Nanobody design against a Sphingomonas DUF3175 protein

An arginine stands on a helix of the target, a DUF3175 domain-containing protein from Sphingomonas, offering a binder both a positive charge and a long hydrocarbon stem. Two aromatic residues lie just before it, and loops bearing acidic, basic and nonpolar side chains complete the site.

Target sequence, possibly one domain of the protein: MAAAHKWSLDVTEHSDALDLEKDVFTRDDPRAIALSLKRSAEHSHRRKGTPFQSAMSMLTFYINRAGEDLPAKQKKVLEKAKEELRAAFGR

Starting nanobody: QVQLVESGGGLVQAGGSLRLSCAASGSGIRILAGGWYRQAPGKQREVVATSFSESRLKYADSVKGRFTISRDNDKNTVDLQMNNLKPEDTADYYCRAIIVDADLTPSEYWGQGTQVTVSS

Predicted complex (target, then binder):
């Protein structure tokens, strides 16, 4: 029996935009931040560098440029996320 | 090339409202963080509101309850709704954003500014 409902045509999205998960830089868990950035970088089709280089660059730049306005607690979480990102990529 | 284009400034009477809009141009970009800043004549630039993420927002004490920052990630906009405006809100308003381009290269951008004048 064929499936009765196929109501959604998933048109191939042709955007090369980065698909960042919601609220990634303000999560409480450094590992969750790192794994989210890893997924986004690995799924991008237009990276100039490796997935690791791109993920680390985004994280580091965010810390440095948004960081003065962030609470000190969140800055510590993001710094620990760098360590978790290295671990997630086997570094 | 990414540019931030501000709009919505102007002259308004005290108690009135304005909506400032900041649109990031460019294909394949993503806003990581955005904010609005202001500078009144003779004063230092100060932060008005910051969107650190889609749901994490911060406001200057002087605008809490009157101003609302919001983002539209589909349109790549950062908007500032300003209600119950006071003469003290008169300033040049600047949009700031941290943006990742299609190559996953992050950069910081500032708009050229839009003037808000609140008359009594």

All structures and outcomes here are computed, and none has been confirmed by experiment. Residues are numbered sequentially along each chain, without an antibody numbering scheme. Every replacement is in the nanobody, whose binding loops are CDR1, CDR2 and CDR3. Each candidate is made from, and compared with, the best design so far.

1. Problem: What does E54D+D103G do by shortening an acid in CDR2 and removing one in CDR3? Solution: Predicted affinity falls sharply. In the starting design, E54 lies against the target's K22 and hydrogen-bonds with its D23, despite their like charges, while D103 rests on the target's K48. The candidate has no reliable pose, so its contacts cannot show which replacement is responsible.

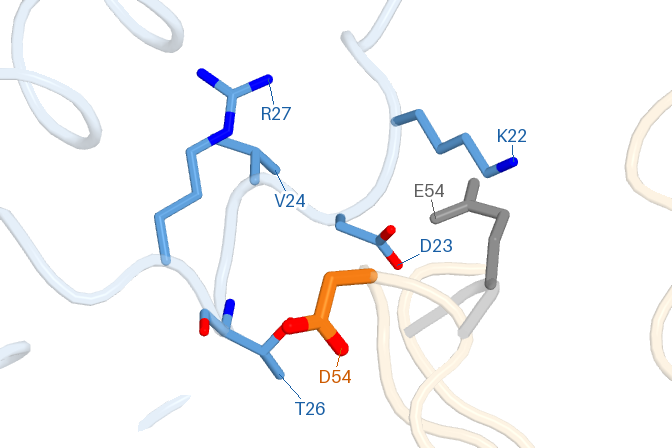
E54D, overlaid on the earlier pose near target K22 and D23, with the old side chain gray, the new one orange and target residues blue. Only one of the repeated predictions is pictured each time, with dashes for its possible hydrogen bonds; the text goes by what most predictions agree on, which may be fewer bonds.

2. Problem: How does R96N, at the base of CDR3, fare? Solution: It brings a large fall in predicted affinity. R96 donates a hydrogen bond to the backbone of the target's R65, the helical arginine. Asparagine can also donate, but is uncharged and probably too short to reach. No dependable pose emerges.

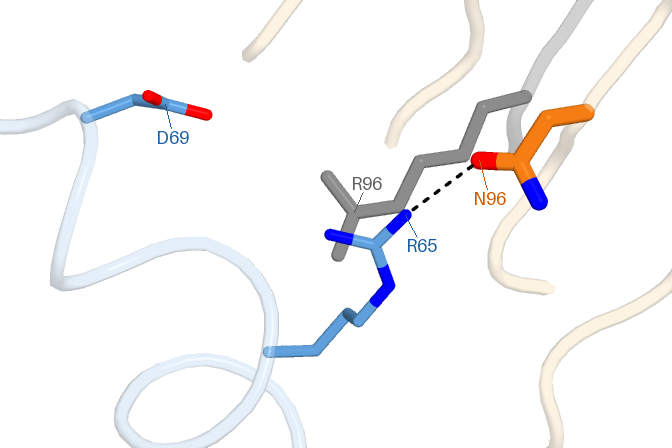
R96N with target R65 and D69.

3. Problem: What follows when S55T adds a methyl group in CDR2? Solution: Predicted affinity holds about steady. Threonine keeps both of serine's hydrogen bonds to the target's D23, one made through the nanobody backbone, and adds some packing against it. The retained hydroxyl may explain the tolerance. The starting design remains the best so far.

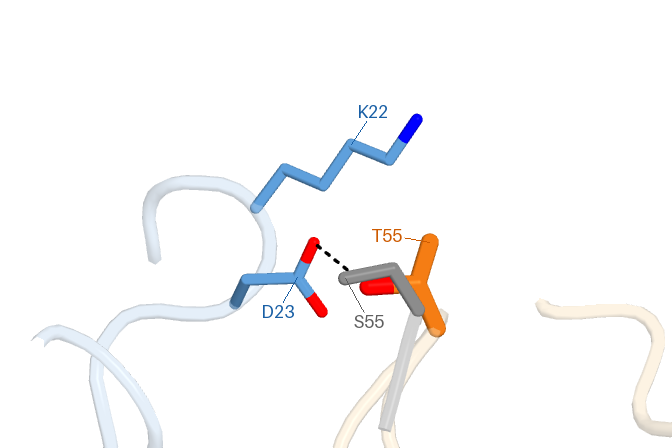
S55T with target K22 and D23.

4. Problem: What is the effect of L32K+P106A, in CDR1 and CDR3? Solution: Predicted affinity falls steeply. L32 sits against the target's F25, and P106 against its S57 and F61. Lysine brings a charge to an aromatic surface, while alanine gives up proline's bulk and rigidity. Either could be costly, but the candidate cannot be placed with confidence.

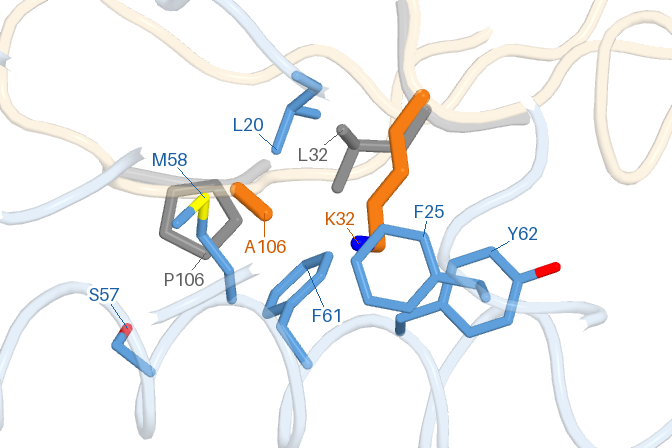
L32K+P106A, overlaid on the earlier pose near target F25, S57 and F61.

5. Problem: How does R30V+S53T, with branched side chains in CDR1 and CDR2, compare? Solution: Predicted affinity falls. V30 still touches the target's L20 but cannot form arginine's hydrogen bond to its backbone. T53 keeps contact with target T26, yet loses serine's hydrogen bonds to D23 and T26. The nanobody's E54 and S55 also lose bonds to D23, suggesting a shift in CDR2 that new packing elsewhere does not offset.

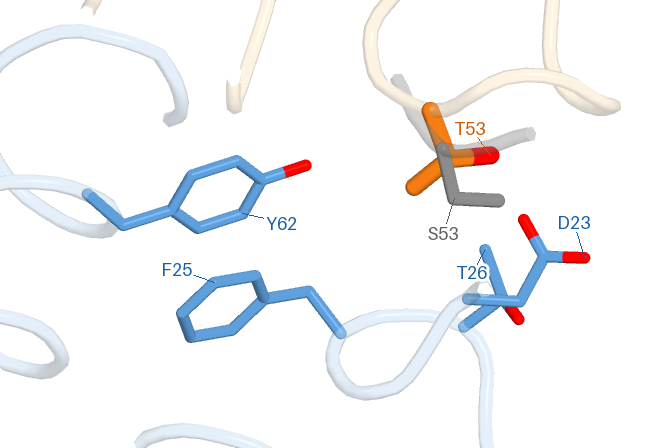
S53T with target D23, F25 and T26.

6. Problem: What happens when R30M+D103A removes charges from CDR1 and CDR3? Solution: Predicted affinity rises, and this becomes the best design so far. M30 gives up the hydrogen bond to the target's L20 but spans both L18 and L20, a natural setting for a flexible, nonpolar chain. Position 103 moves from target K48 to R46. The nanobody's E54 gains a salt bridge to target K22, while its F52 and S53 lose hydrogen bonds. Neither replacement can take sole credit.

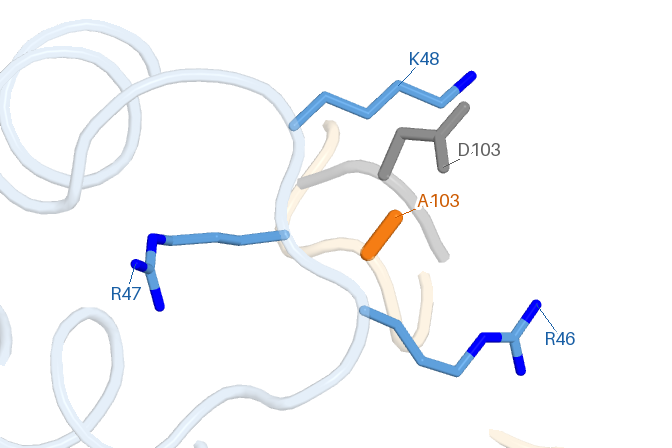
D103A with target R46, R47 and K48.

7. Problem: Where does F52Y+E108P, in CDR2 and CDR3, lead? Solution: Predicted affinity falls a long way. F52 nestles against the target's D69, L70 and P71, and E108 forms a salt bridge with its R65. Tyrosine's hydroxyl might crowd the first site, while proline removes the charge at the second and constrains the backbone. With no trustworthy pose, both remain possible causes.

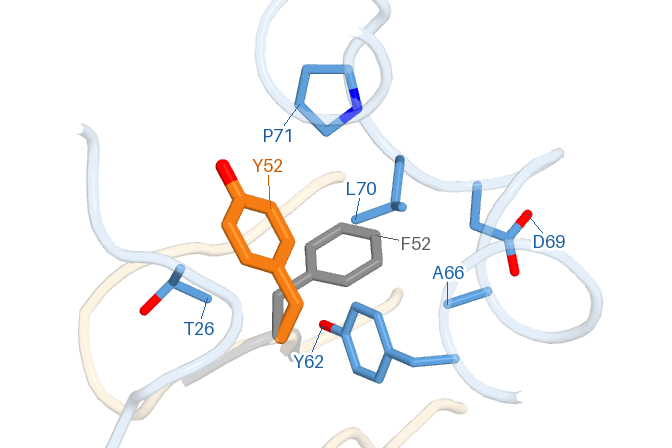
F52Y, overlaid on the earlier pose near target D69, L70 and P71.

8. Problem: What does A103E+E108F, entirely within CDR3, do? Solution: The fall in predicted affinity is large. E103 keeps contact with the target's R46 and gains a salt bridge and a backbone hydrogen bond with K48. F108 lies against target F61 and R65 but cannot pair with the arginine's charge. The nanobody's R96 also loses its bonds to target R65 and D69. Those losses around R65 may outweigh the gains at K48.

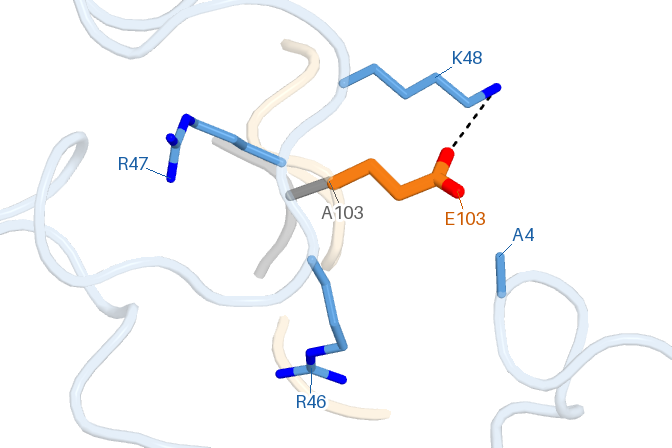
A103E with target R46, R47 and K48.

9. Problem: What comes of M30R+A103G, which restores the CDR1 arginine and trims CDR3? Solution: Predicted affinity falls. R30 regains its hydrogen bond to the backbone of target L20 and touches L18, but no longer packs against both leucines. G103 only grazes the target's R46 to K48 loop. Reduced packing at either position, or glycine's flexibility, could account for the result.

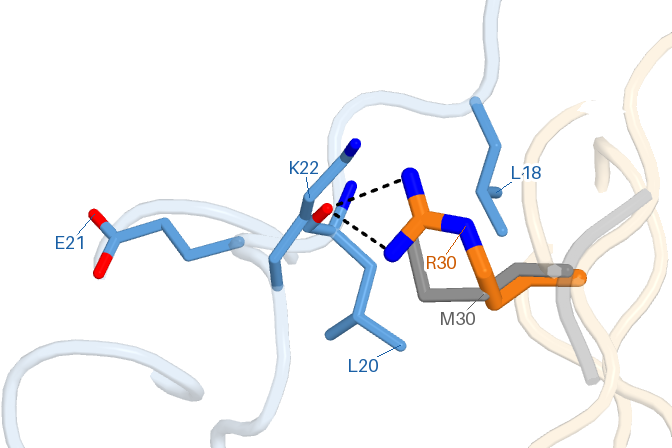
M30R with target L18 and L20.

10. Problem: How does S53T+A103Y, enlarging residues in CDR2 and CDR3, perform? Solution: Predicted affinity falls markedly. T53 meets the target's T26, which serine was only brushing. Y103 adds packing and a backbone hydrogen bond with target K48 to alanine's contact with R46. However, the nanobody's R56 and K58 lose hydrogen bonds to target T26 and D69, respectively. CDR2 may be displaced, though the contacts do not fully explain so large a loss.

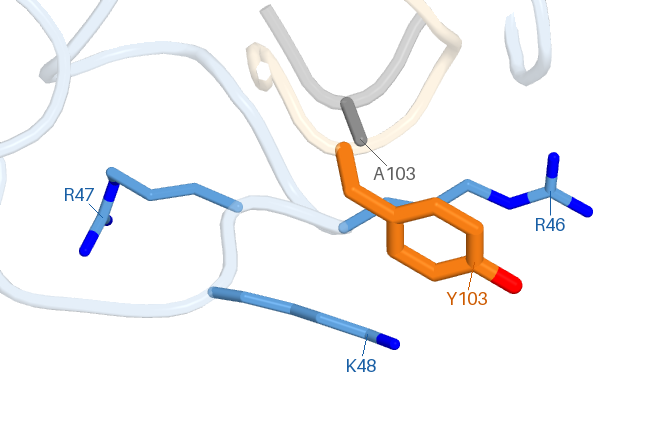
A103Y with target R46, R47 and K48.

11. Problem: What does E108G alone do in CDR3? Solution: Predicted affinity falls heavily. Glycine removes the salt bridge to the target's R65, and no convincing pose is found. This single replacement isolates position 108. Together with the candidates carrying proline and phenylalanine there, it suggests that the negative charge matters.

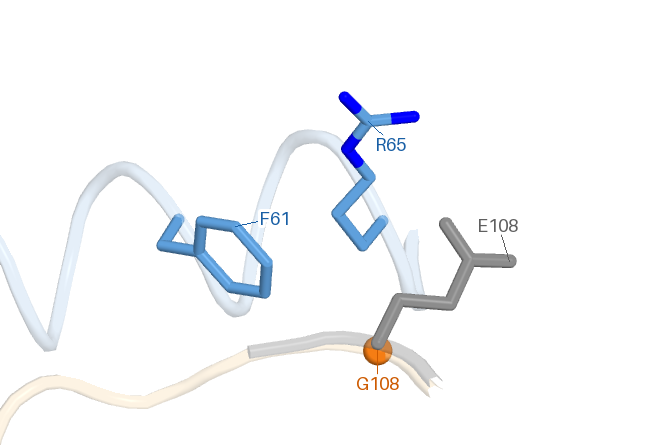
E108G, overlaid on the earlier pose near target F61 and R65.

12. Problem: What is the result of K58E+L104N, in CDR2 and CDR3? Solution: A steep fall in predicted affinity follows. The nanobody's K58 donates a hydrogen bond to the backbone of target D69; glutamate cannot, and rests on P71 instead. L104 fits among the target's A41, S44 and M58, whereas polar N104 scarcely engages that area. The salt bridge from E54 to target K22 also disappears. Both replacements plausibly contribute.

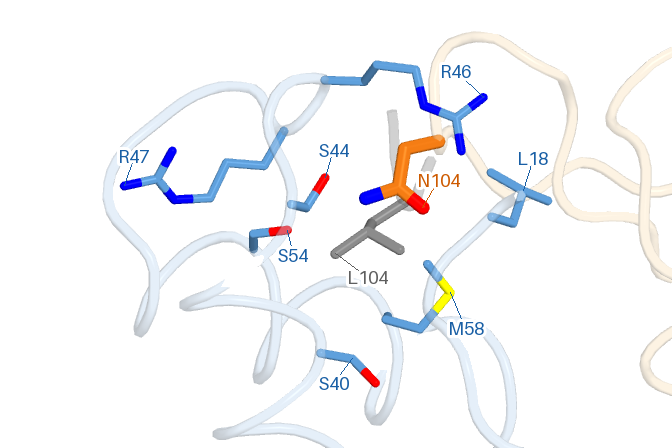
L104N with target L18, S44, S54 and M58.

13. Problem: How does R96E+D101F, both in CDR3, turn out? Solution: Predicted affinity falls drastically. In the best design so far, R96 bonds to the backbone of target R65 and forms a salt bridge with D69. Glutamate can do neither and may repel D69. D101 has only slight contact with target L18, and without a credible pose the effect of phenylalanine there is unknown.

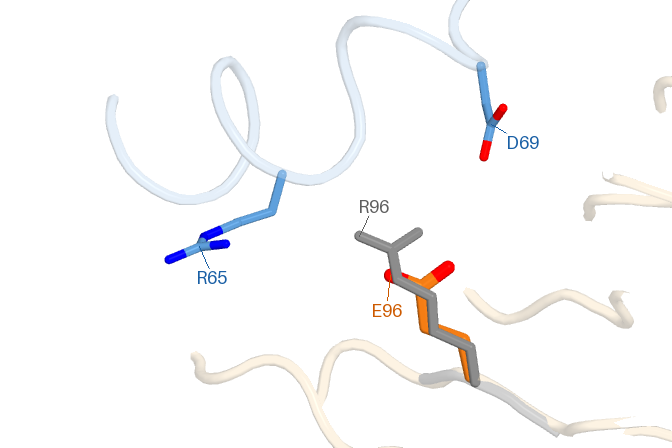
R96E, overlaid on the earlier pose near target R65 and D69.

14. Problem: What happens when R56L puts a nonpolar residue in CDR2? Solution: Predicted affinity rises, giving a new best design so far. R56 touches the target's T26, hydrogen-bonds to its backbone and to Q74, and forms a salt bridge with D28. Leucine gives up those polar bonds and settles against T26 and P71. The nanobody's framework R71 also gains a salt bridge to target D23. Nonpolar packing may be worth more here than bonds that compete with water.

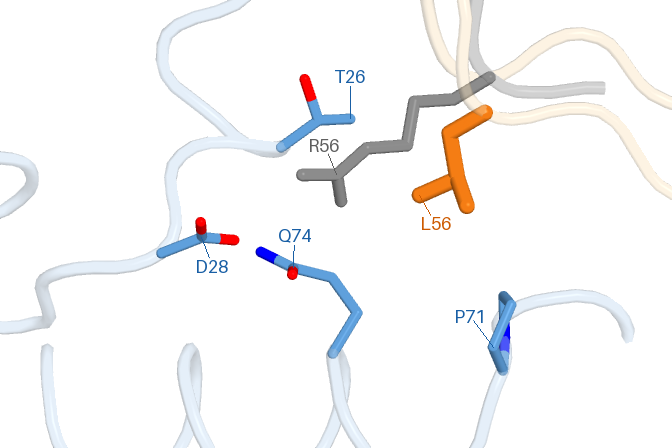
R56L with target T26, D28, P71 and Q74.

15. Problem: What does S107G do by removing a side chain from CDR3? Solution: Predicted affinity is essentially unchanged. Serine and glycine both merely skim the target's F61, so there is probably little to lose. The nanobody's V100 and E108 gain packing on target M58 and F61, respectively, without clear benefit. The replacement is not carried forward.

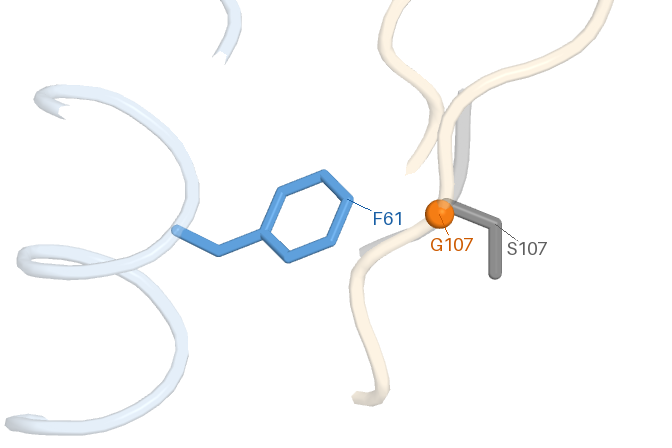
S107G with target F61.

16. Problem: How does A33V+E54D, in CDR1 and CDR2, fare? Solution: Predicted affinity rises, and both replacements are kept. A33 hardly reaches the target's Y62, while the larger valine contacts Y62 and A66. E54 has by now only a faint contact with target D23; D54 forms a salt bridge with K22, though it sits near D23's like charge. The nanobody's R96 gains a hydrogen bond to the backbone of target A66, and its Y37 loses one to D69. E54D also appears in candidate 1, so its own contribution remains unsettled.

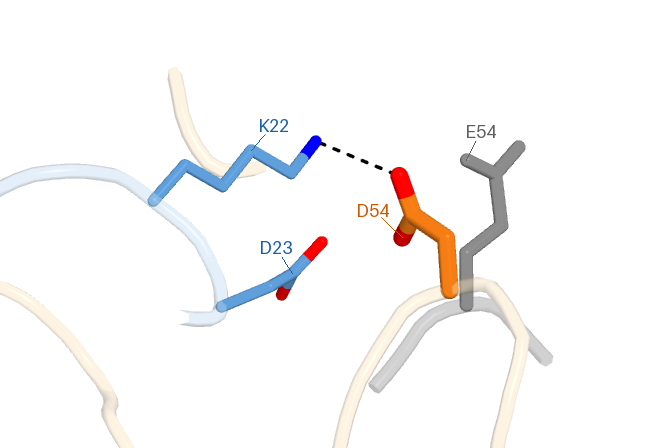
E54D with target K22 and D23.

Candidate 16 is the best overall. It carries R30M+A33V+E54D+R56L+D103A, has a confidently modelled interface, and far exceeds the starting design in predicted affinity.

Final nanobody: QVQLVESGGGLVQAGGSLRLSCAASGSGIMILVGGWYRQAPGKQREVVATSFSDSLLKYADSVKGRFTISRDNDKNTVDLQMNNLKPEDTADYYCRAIIVDAALTPSEYWGQGTQVTVSS

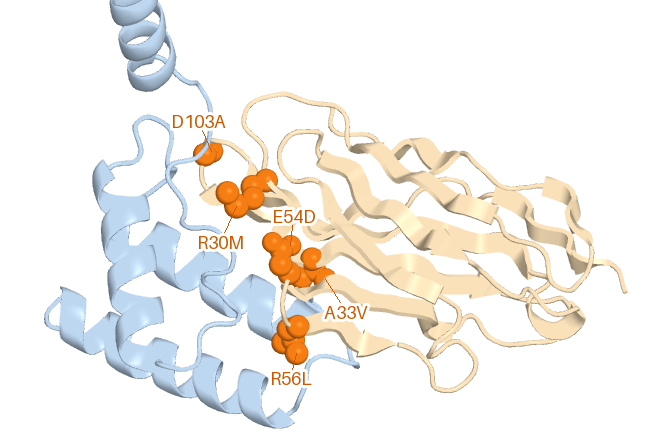
The final complex, with the target pale blue, the nanobody pale orange and side chains that differ from the start as orange spheres.

The predictions favor a binder that engages the target's R65 in two ways, with glutamate at nanobody position 108 pairing with its charge and arginine at 96 reaching its backbone. Single replacements support both positions, and they also support leucine at 56 against target T26 and P71.

Elsewhere, the evidence comes from paired replacements and modelled contacts. It favors nonpolar side chains: M30 on the target's L18 and L20, L32 and V33 around its Y62, F52 against its L70, L104 and P106 around its M58, and a small alanine at 103 beside its R46. The best design also keeps an acid at 54 near target K22 and lysine at 58 near target D69.

Threonine at 55 and glycine at 107 are tolerated. The predictions argue against replacing R96 or E108 and, less certainly, against threonine at 53, glycine or bulky residues at 103, and polar residues at 32 or 104. Extra hydrogen bonds and salt bridges do not by themselves ensure higher predicted affinity on this target.